# Mutating a nanobody against an anti-anti-sigma factor

The target was an anti-anti-sigma factor from Actinomycetes.

Target sequence: MLQSGGGAGLTLLTTVRDDALVLVTAAGEIDAASVGDFRLVLAQACGVGDKLVVDLSRVRFLSCAGLRALEEASRERPALSVVATGRLVLRAFDVSGVGDAVDVRPRLTEACAFARA

Starting nanobody, numbered sequentially along the chain: EVQVVESGGGLVQPGGSLRLSCAASGFSSSIRITAYGWYRQAPGNQHERVAIIYSSGSTDYPDSVKGRFTISRDNAKNTGYLQMNSLKSEDTAVYYCATYLRAPGEDPVVYWGQGTQVTVSS

In silico complex, binder last:
């Protein structure tokens, strides 16, 4: 089952809100073992709706490949917004420069507002 | 545990037909399937929705398959179907079923199957 991360230490859940906003919620680690599932779920979510929010607030680790997956999704959905609060995850966005291309917000309500605009 | 299983894929000549099935299980009777969606992904391409059917019976199709593909659902069996007629080589892809499951008072959760290969080749 792609939604729950298949034993790779990553749980993924995709929900659809009103006005076709798609929310992907992730928990755990996005690393070499799980990034394939993450990338697939993001690509599928882009097919479901026009507005995409990715909630990483429960993600403890985000690899370079995971950051690339988010950049890829942002090219398909330019209004993509990411919820991130963990220090390691925020540093990953800063160090990689991906935070310049991908909208990052501390709260789900803010990310949803960005994606709807 | 929610399970979504596609079947009915295969190899077919141009102009042929296939019928895909999508069986959903592993959820309580209080949860409703609000929609079935069929998506396809060919190598090097983005995922494309090719059909959706809502609980109301309303359907939507992109122009690329309109008139050739028909989506339907059997609520008693928790199963959705995609009838694909007049198949073209461009229809070659892995086809994924997405089921939209809704608990009372909540937003729908989307569950995908593992996909079924459709190959249209002479």
């Amino acid at each position: 089952m792609l939604q729950s991360g298949g034993g790779a230490g990553l749980t993924l859940l995709t929900t659809v809100r009103d006005d076709a906003l798609v929310l992907v919620t992730a928990a755990g680690e996005i690393d070499a073992a799980s990034v394939g599932d993450f990338r697939l779920v993001l690509a599928q979510a882009c097919g479901v709706g026009d507005k995409l929010v990715v909630d990483l607030s429960r993600v403890r680790f985000l690899s370079c490949a995971g950051l690339r997956a988010l950049e890829e999704a942002s090219r398909e959905r330019p209004a993509l917004s990411v919820v991130a609060t963990g220090r390691l995850v925020l540093r990953a966005f800063d160090v990689s420069g991906v935070g310049d291309a991908v909208d990052v917000r501390p709260r789900l309500t803010e990310a949803c507002a960005f994606a709807r605009a | 545990e929610v399970q979504v299983v596609e079947s009915g894929g295969g190899l077919v000549q141009p102009g042929g037909s296939l019928r895909l099935s999508c069986a959903a299980s592993g959820f309580s009777s209080s949860i409703r399937i609000t929609a079935y969606g069929w998506y396809r992904q060919a190598p090097g391409n983005q995922h494309e929705r090719v059909a959706i059917i809502y609980s109301s019976g309303s359907t939507d199709y992109p122009d690329s398959v309109k008139g050739r593909f028909t989506i339907s659902r059997d609520n008693a069996k928790n199963t959705g179907y995609l009838q694909m007629n007049s198949l073209k080589s461009e229809d070659t892809a892995v086809y994924y079923c997405a089921t939209y499951l809704r608990a009372p008072g909540e937003d729908p959760v989307v569950y995908w199957g593992q996909g079924t290969q459709v190959t249209v080749s002479s």

All structures and outcomes described here were computed rather than measured, and real binding may differ.

## 1. Y111H

The predicted outcome of Y111H, in the binder's CDR3 loop, was no real change in binding. Tyr111 had only grazed the target's Met1 and Leu13, whereas histidine rested against Met1. Chain ends are often mobile, so closer packing there may have been worth little. The starting nanobody remained the parent sequence.

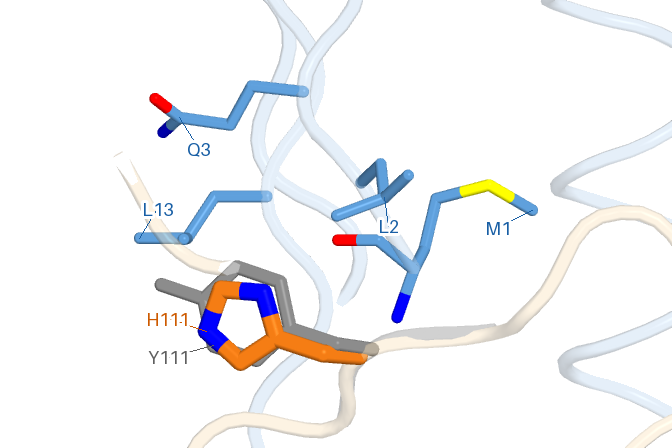
Y111H near target Met1, Leu2, Gln3 and Leu13, with the old side chain gray, the new one orange and target residues blue. Dashes in these pictures mark polar contacts in a single prediction; the text goes by what most predictions agree on, which may be fewer bonds.

## 2. V110Y and Y111N

With V110Y and Y111N in CDR3, the binder was predicted to hold the target far less tightly. Val110 had packed against target Thr14, and their backbones had shared a hydrogen bond. The mutant could not be placed reliably on the target. A bulky tyrosine may have crowded that backbone pairing, but its effect could not be separated from that of Y111N. Neither mutation was kept.

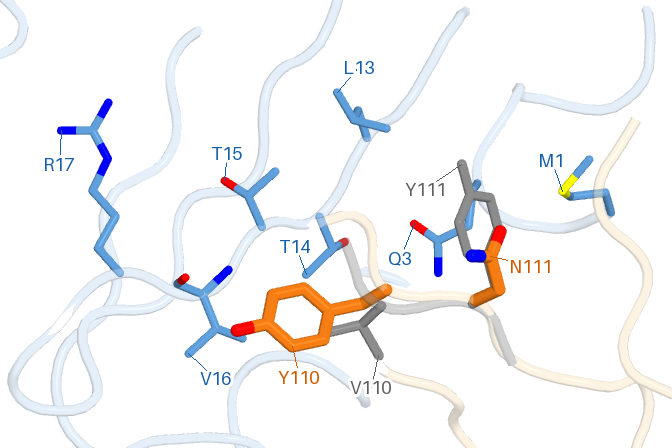
V110Y and Y111N laid onto the parent's pose, near target Met1, Gln3 and Leu13 through Arg17.

## 3. V109I and Y111E

When V109I and Y111E were introduced into the parent sequence, modelled binding was greatly weakened. Val109, in CDR3, had lain against target Leu13 and Thr15, but the mutant had no dependable bound arrangement. Placing a charged glutamate near the target's nonpolar Met1 and Leu13 was the more drastic change and a plausible cause, though it was not tested alone. Both mutations were dropped.

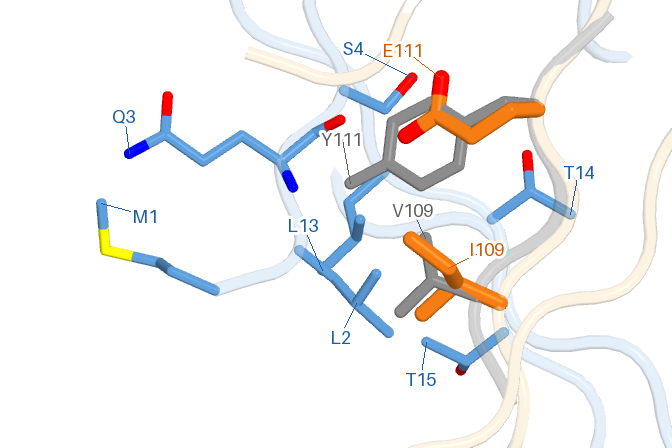
V109I and Y111E with target Met1 through Ser4 and Leu13 through Thr15.

## 4. S30T

The binder bearing S30T was expected to engage the target about as tightly as the parent sequence did. Neither serine nor the slightly larger threonine made steady contact from this CDR1 position. Elsewhere, binder Gln46 lost its hydrogen bond to target Glu76, which suggested that this bond mattered little. S30T was not retained.

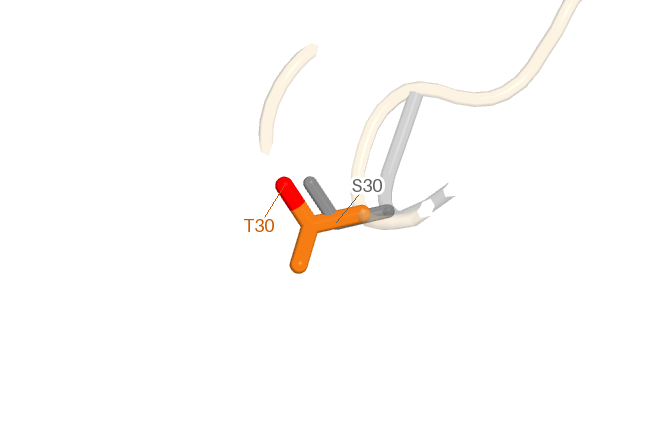
S30T, with no target residue close enough to be drawn.

## 5. S56D

What S56D produced, in the prediction, was tighter binding. The mutation added a negative charge to CDR2, yet neither serine nor aspartate touched the target consistently, so the contacts did not explain the gain. This design became the parent sequence.

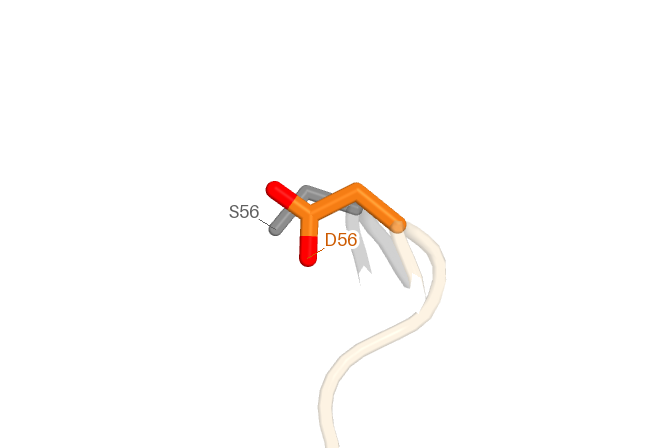
S56D, with no target residue near enough to show.

## 6. Y100W

The computed outcome of Y100W was a large loss of binding. Tyr100, in CDR3, had leaned on the target's Val16 and Val48, hydrophobic residues from a strand and a helix respectively. With tryptophan, the binder's placement became uncertain. The larger double ring may have fitted this patch less well, and tyrosine stayed.

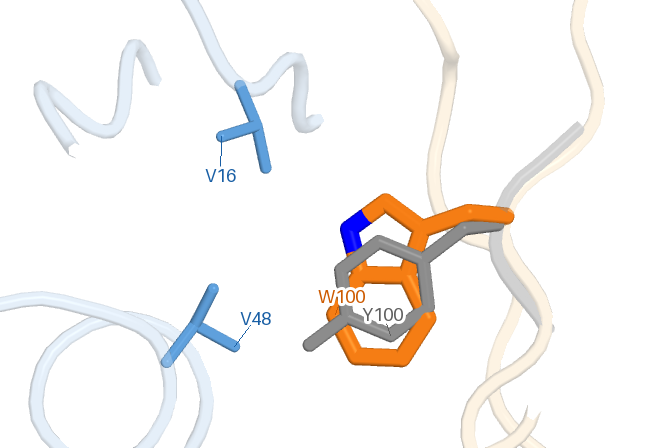
Y100W superimposed on the parent's pose, beside target Val16 and Val48.

## 7. V110I

With V110I, the binder was predicted to grip the target more tightly. Isoleucine preserved valine's packing and backbone hydrogen bond with target Thr14, and also reached target Val16 and Val48.

Both side chains branch at the beta carbon, a shape that suits an extended backbone, but isoleucine carries an extra carbon. It probably filled more of the hydrophobic patch without disturbing the backbone pairing. V110I joined S56D in the parent sequence.

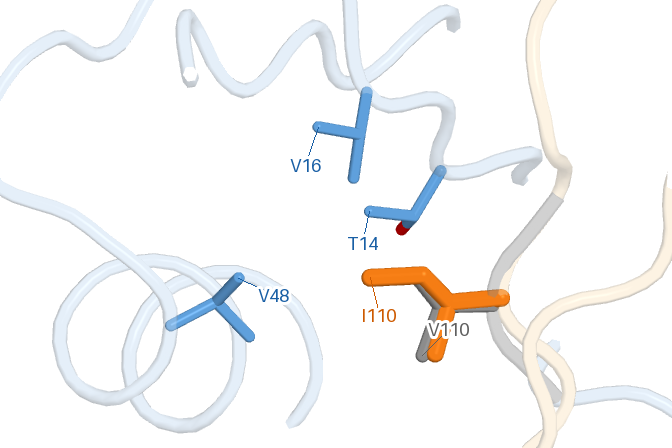
V110I with target Thr14, Val16 and Val48.

## 8. R32T and Y54K

When R32T in CDR1 and Y54K in CDR2 entered the parent sequence, computed binding improved. Together they removed a positive charge from one loop and added one to another. Neither position had lasting contact with the target before or after, so the gain had no evident explanation and could not be assigned to either mutation. Both were carried forward with S56D and V110I.

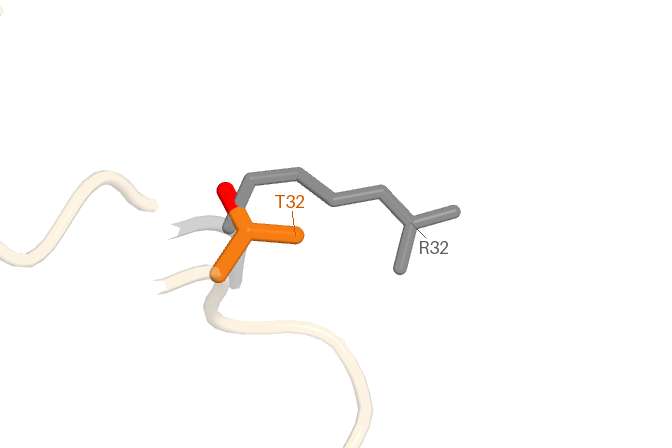
R32T, with no target residue within drawing distance.

## 9. I110A

The binder bearing I110A was predicted to engage the target much less tightly than the parent sequence did. In that parent, Ile110 packed against target Thr14, Val16 and Val48, with backbone hydrogen bonds to Thr14 and now also Ser4. The alanine design gave no trustworthy complex. Alanine offers the same backbone groups, so the likely cost was the missing nonpolar bulk. Isoleucine was kept.

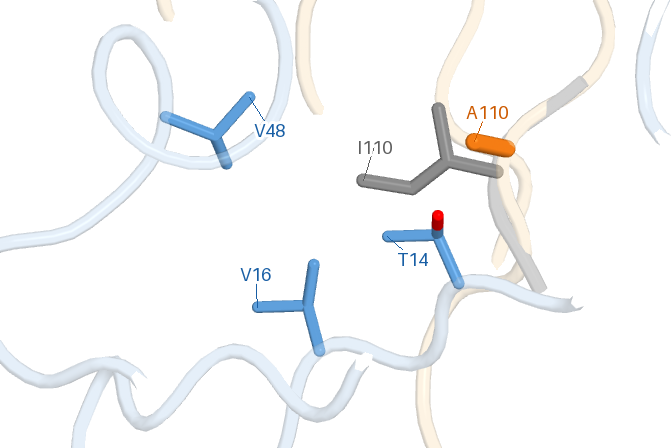
I110A beside target Thr14, Val16 and Val48.

## 10. I110Q

I110Q produced far weaker modelled binding. Where isoleucine had nestled against target Val16 and Val48, no contacts could be assigned with confidence. Glutamine has ample length, but its amide needs hydrogen-bond partners that valine side chains cannot supply. Reach alone was apparently insufficient, and the mutation was discarded.

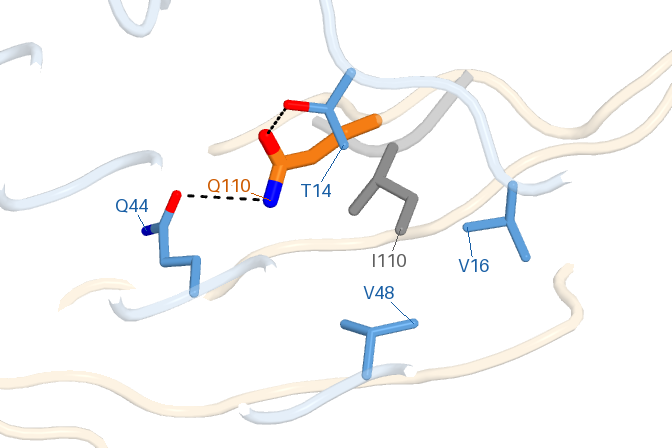
I110Q with target Thr14, Val16, Gln44 and Val48.

## 11. I110T

The expected outcome of I110T was a steep loss of binding. Isoleucine's packing on the target's valines gave way to a poorly defined complex. Threonine is beta-branched and close in shape to the binder's original valine, with a hydroxyl replacing a methyl. The result therefore suggested that branching was not enough without a nonpolar surface. The parent sequence was unchanged.

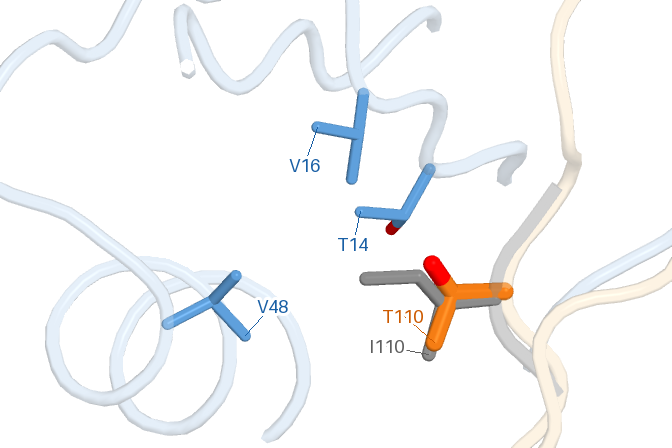
I110T laid onto the parent's pose, with target Thr14, Val16 and Val48.

## 12. V109L

With V109L, the binder appeared in the prediction to bind less tightly. Valine had contacted both Leu13 and Thr15 on the target strand, while leucine kept only Thr15. Leucine branches farther from the backbone, which may have directed its bulk away from Leu13. A larger hydrophobic residue thus gave less contact, and valine stayed.

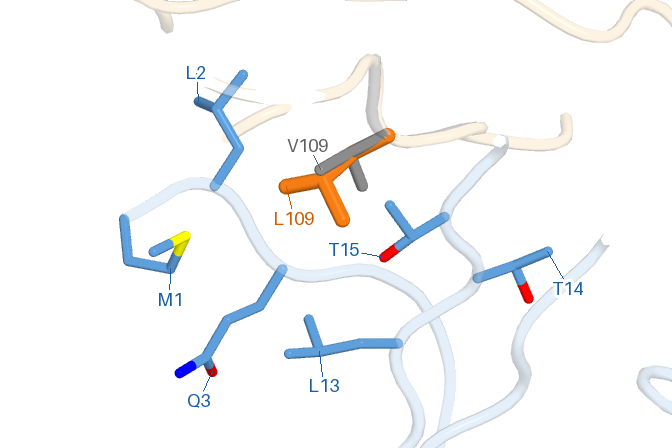
V109L near target Met1 through Gln3 and Leu13 through Thr15.

## 13. P108Y and I110T

When P108Y and I110T were introduced into the parent's CDR3, predicted binding fell sharply. Binder Pro108 and Ile110 had paired through their backbones with target Val16 and Thr14, respectively, but the mutant found no convincing position. Because I110T alone had already caused a large predicted loss, this design revealed little about tyrosine at position 108. Neither mutation was adopted.

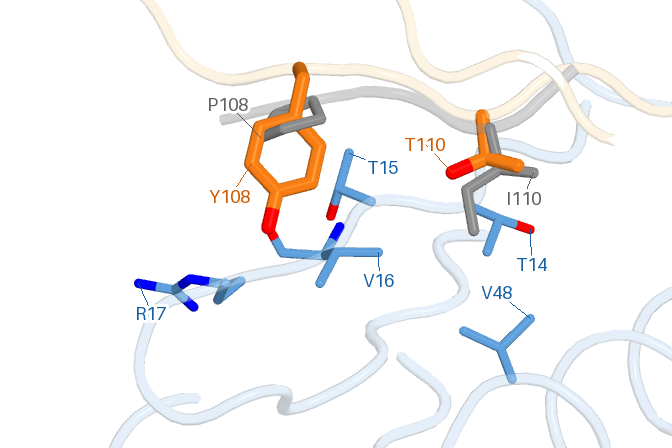
P108Y and I110T overlaid on the parent's pose, with target Thr14 through Arg17 and Val48.

## 14. Y100W

The binder bearing Y100W, this time made in the updated parent sequence, was expected to engage the target less tightly than that parent. Here Tyr100 packed against target Val16, whereas tryptophan merely brushed Val16 and Val48. The loss was less severe than in design 6, but both results suggested that the bigger ring had an unsuitable shape for this site. Tyrosine was retained.

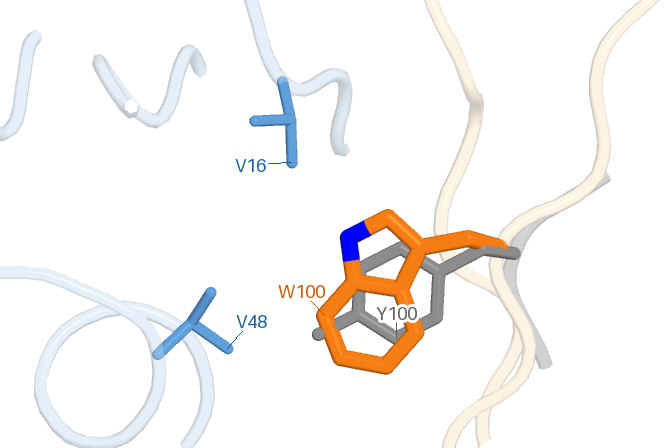
Y100W with target Val16 and Val48.

## 15. I110H

What I110H produced was much weaker computed binding. Histidine kept the backbone bond and packing with target Thr14, and both packed against and hydrogen-bonded to target Gln44. However, it gave up isoleucine's contacts with Val16, Val48 and Ser4.

The whole binder also shifted. In its framework, Tyr39 exchanged target Val48 for Gln44, His47 exchanged target Gln44 for Leu40, Gln46 left target Glu76, and Arg49 gained a hydrogen bond to the backbone of target Gly47. The new contacts apparently could not make up for the lost hydrophobic packing, and the design was set aside.

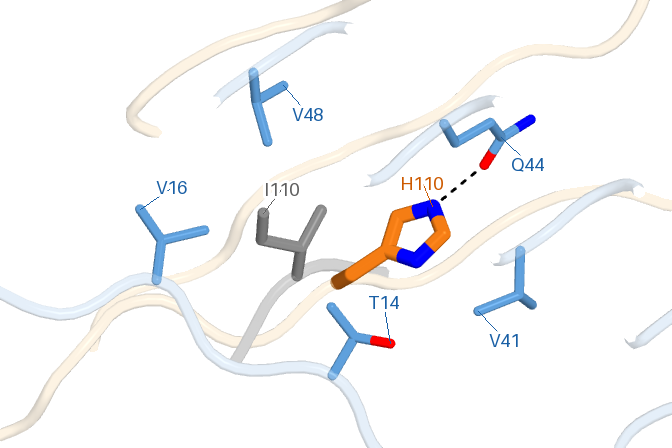
I110H with target Thr14, Val16, Val41, Gln44 and Val48.

## 16. Y100F and D107I

The modelled outcome of Y100F with D107I, both in CDR3, was a large loss of binding. Tyr100 had rested on target Val16. Asp107 had packed against target Arg17 and formed a salt bridge with it, while lying near the like-charged target Asp18. No reliable complex emerged for the mutant. Losing the tyrosine hydroxyl, putting isoleucine beside Arg17, or both could have been responsible. Both mutations were dropped.

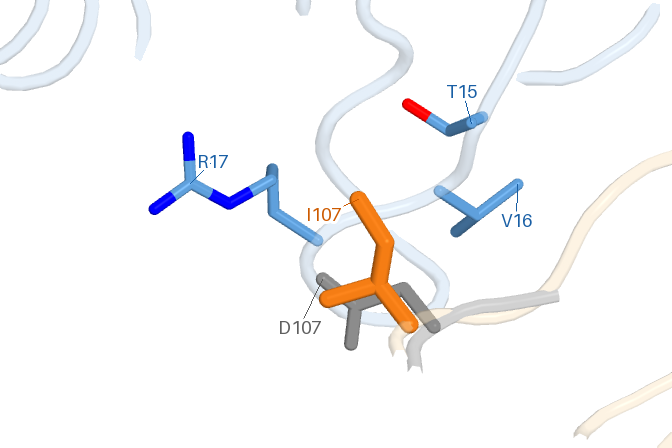
D107I beside target Thr15, Val16 and Arg17.

## 17. D107Y and V109I

With D107Y and V109I, the binder was predicted to bind about as tightly as before. Tyr107 lost the salt bridge but still lay against target Arg17, added target Val16 and removed the negative charge near target Asp18. Ile109 kept target Leu13 but lost Thr15. Gains and losses may have cancelled, and the salt bridge seemed replaceable, at least in this combination. The parent sequence stood.

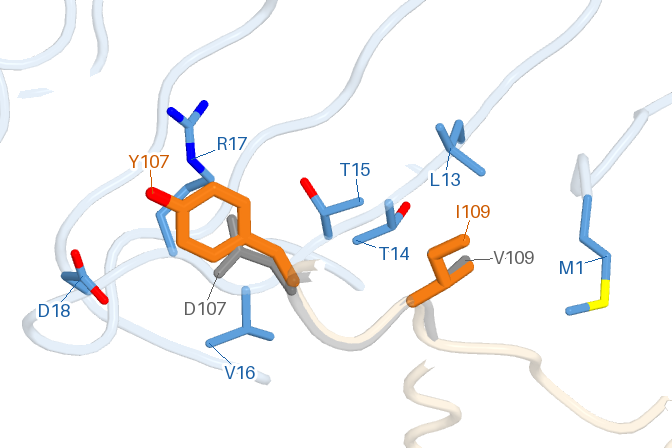
D107Y and V109I with target Met1 and Leu13 through Asp18.

## The final design

Design 8, carrying R32T, Y54K, S56D and V110I, was the best overall. Its predicted binding was far better than the starting nanobody's, and its interface was modelled with confidence.

Final sequence: EVQVVESGGGLVQPGGSLRLSCAASGFSSSITITAYGWYRQAPGNQHERVAIIKSDGSTDYPDSVKGRFTISRDNAKNTGYLQMNSLKSEDTAVYYCATYLRAPGEDPVIYWGQGTQVTVSS

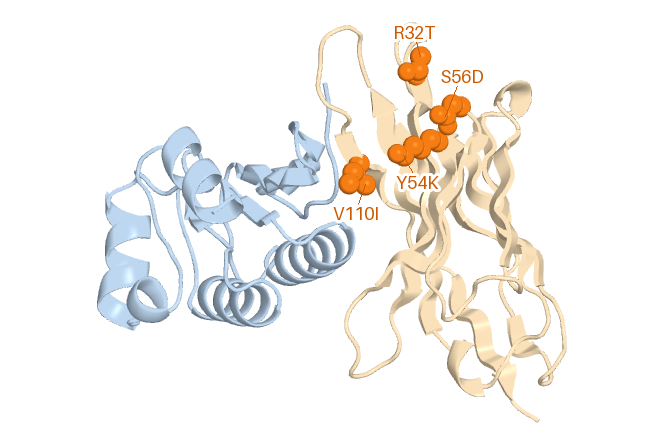
The final complex, with the target pale blue, the binder pale orange and side chains that differ from the start as orange spheres.

## What this target wanted from a binder

The predictions favored a CDR3 running along the target strand, with binder Pro108 and Ile110 bonded backbone to backbone with target Val16 and Thr14. Position 110 did best with isoleucine, which reached target Val16 and Val48. Valine was preferred to leucine at 109, and tyrosine to tryptophan at 100. Position 107 met target Arg17 with aspartate or, alongside V109I, with tyrosine.

Binder Tyr111 ended up against target Leu2, Gln3 and Ser4, although histidine had been tolerated there in the starting sequence. Framework residues Tyr39, Gln46, His47 and Trp112 covered the target's helical surface but were never varied. The retained CDR1 and CDR2 mutations made no steady contact and offered no clear chemical rule.

The predictions argued most strongly against small or polar residues at binder position 110. They also disfavored V110Y with Y111N, V109I with Y111E, and Y100F with D107I. Above all, they favored intact backbone pairing with well-fitted nonpolar packing beside it.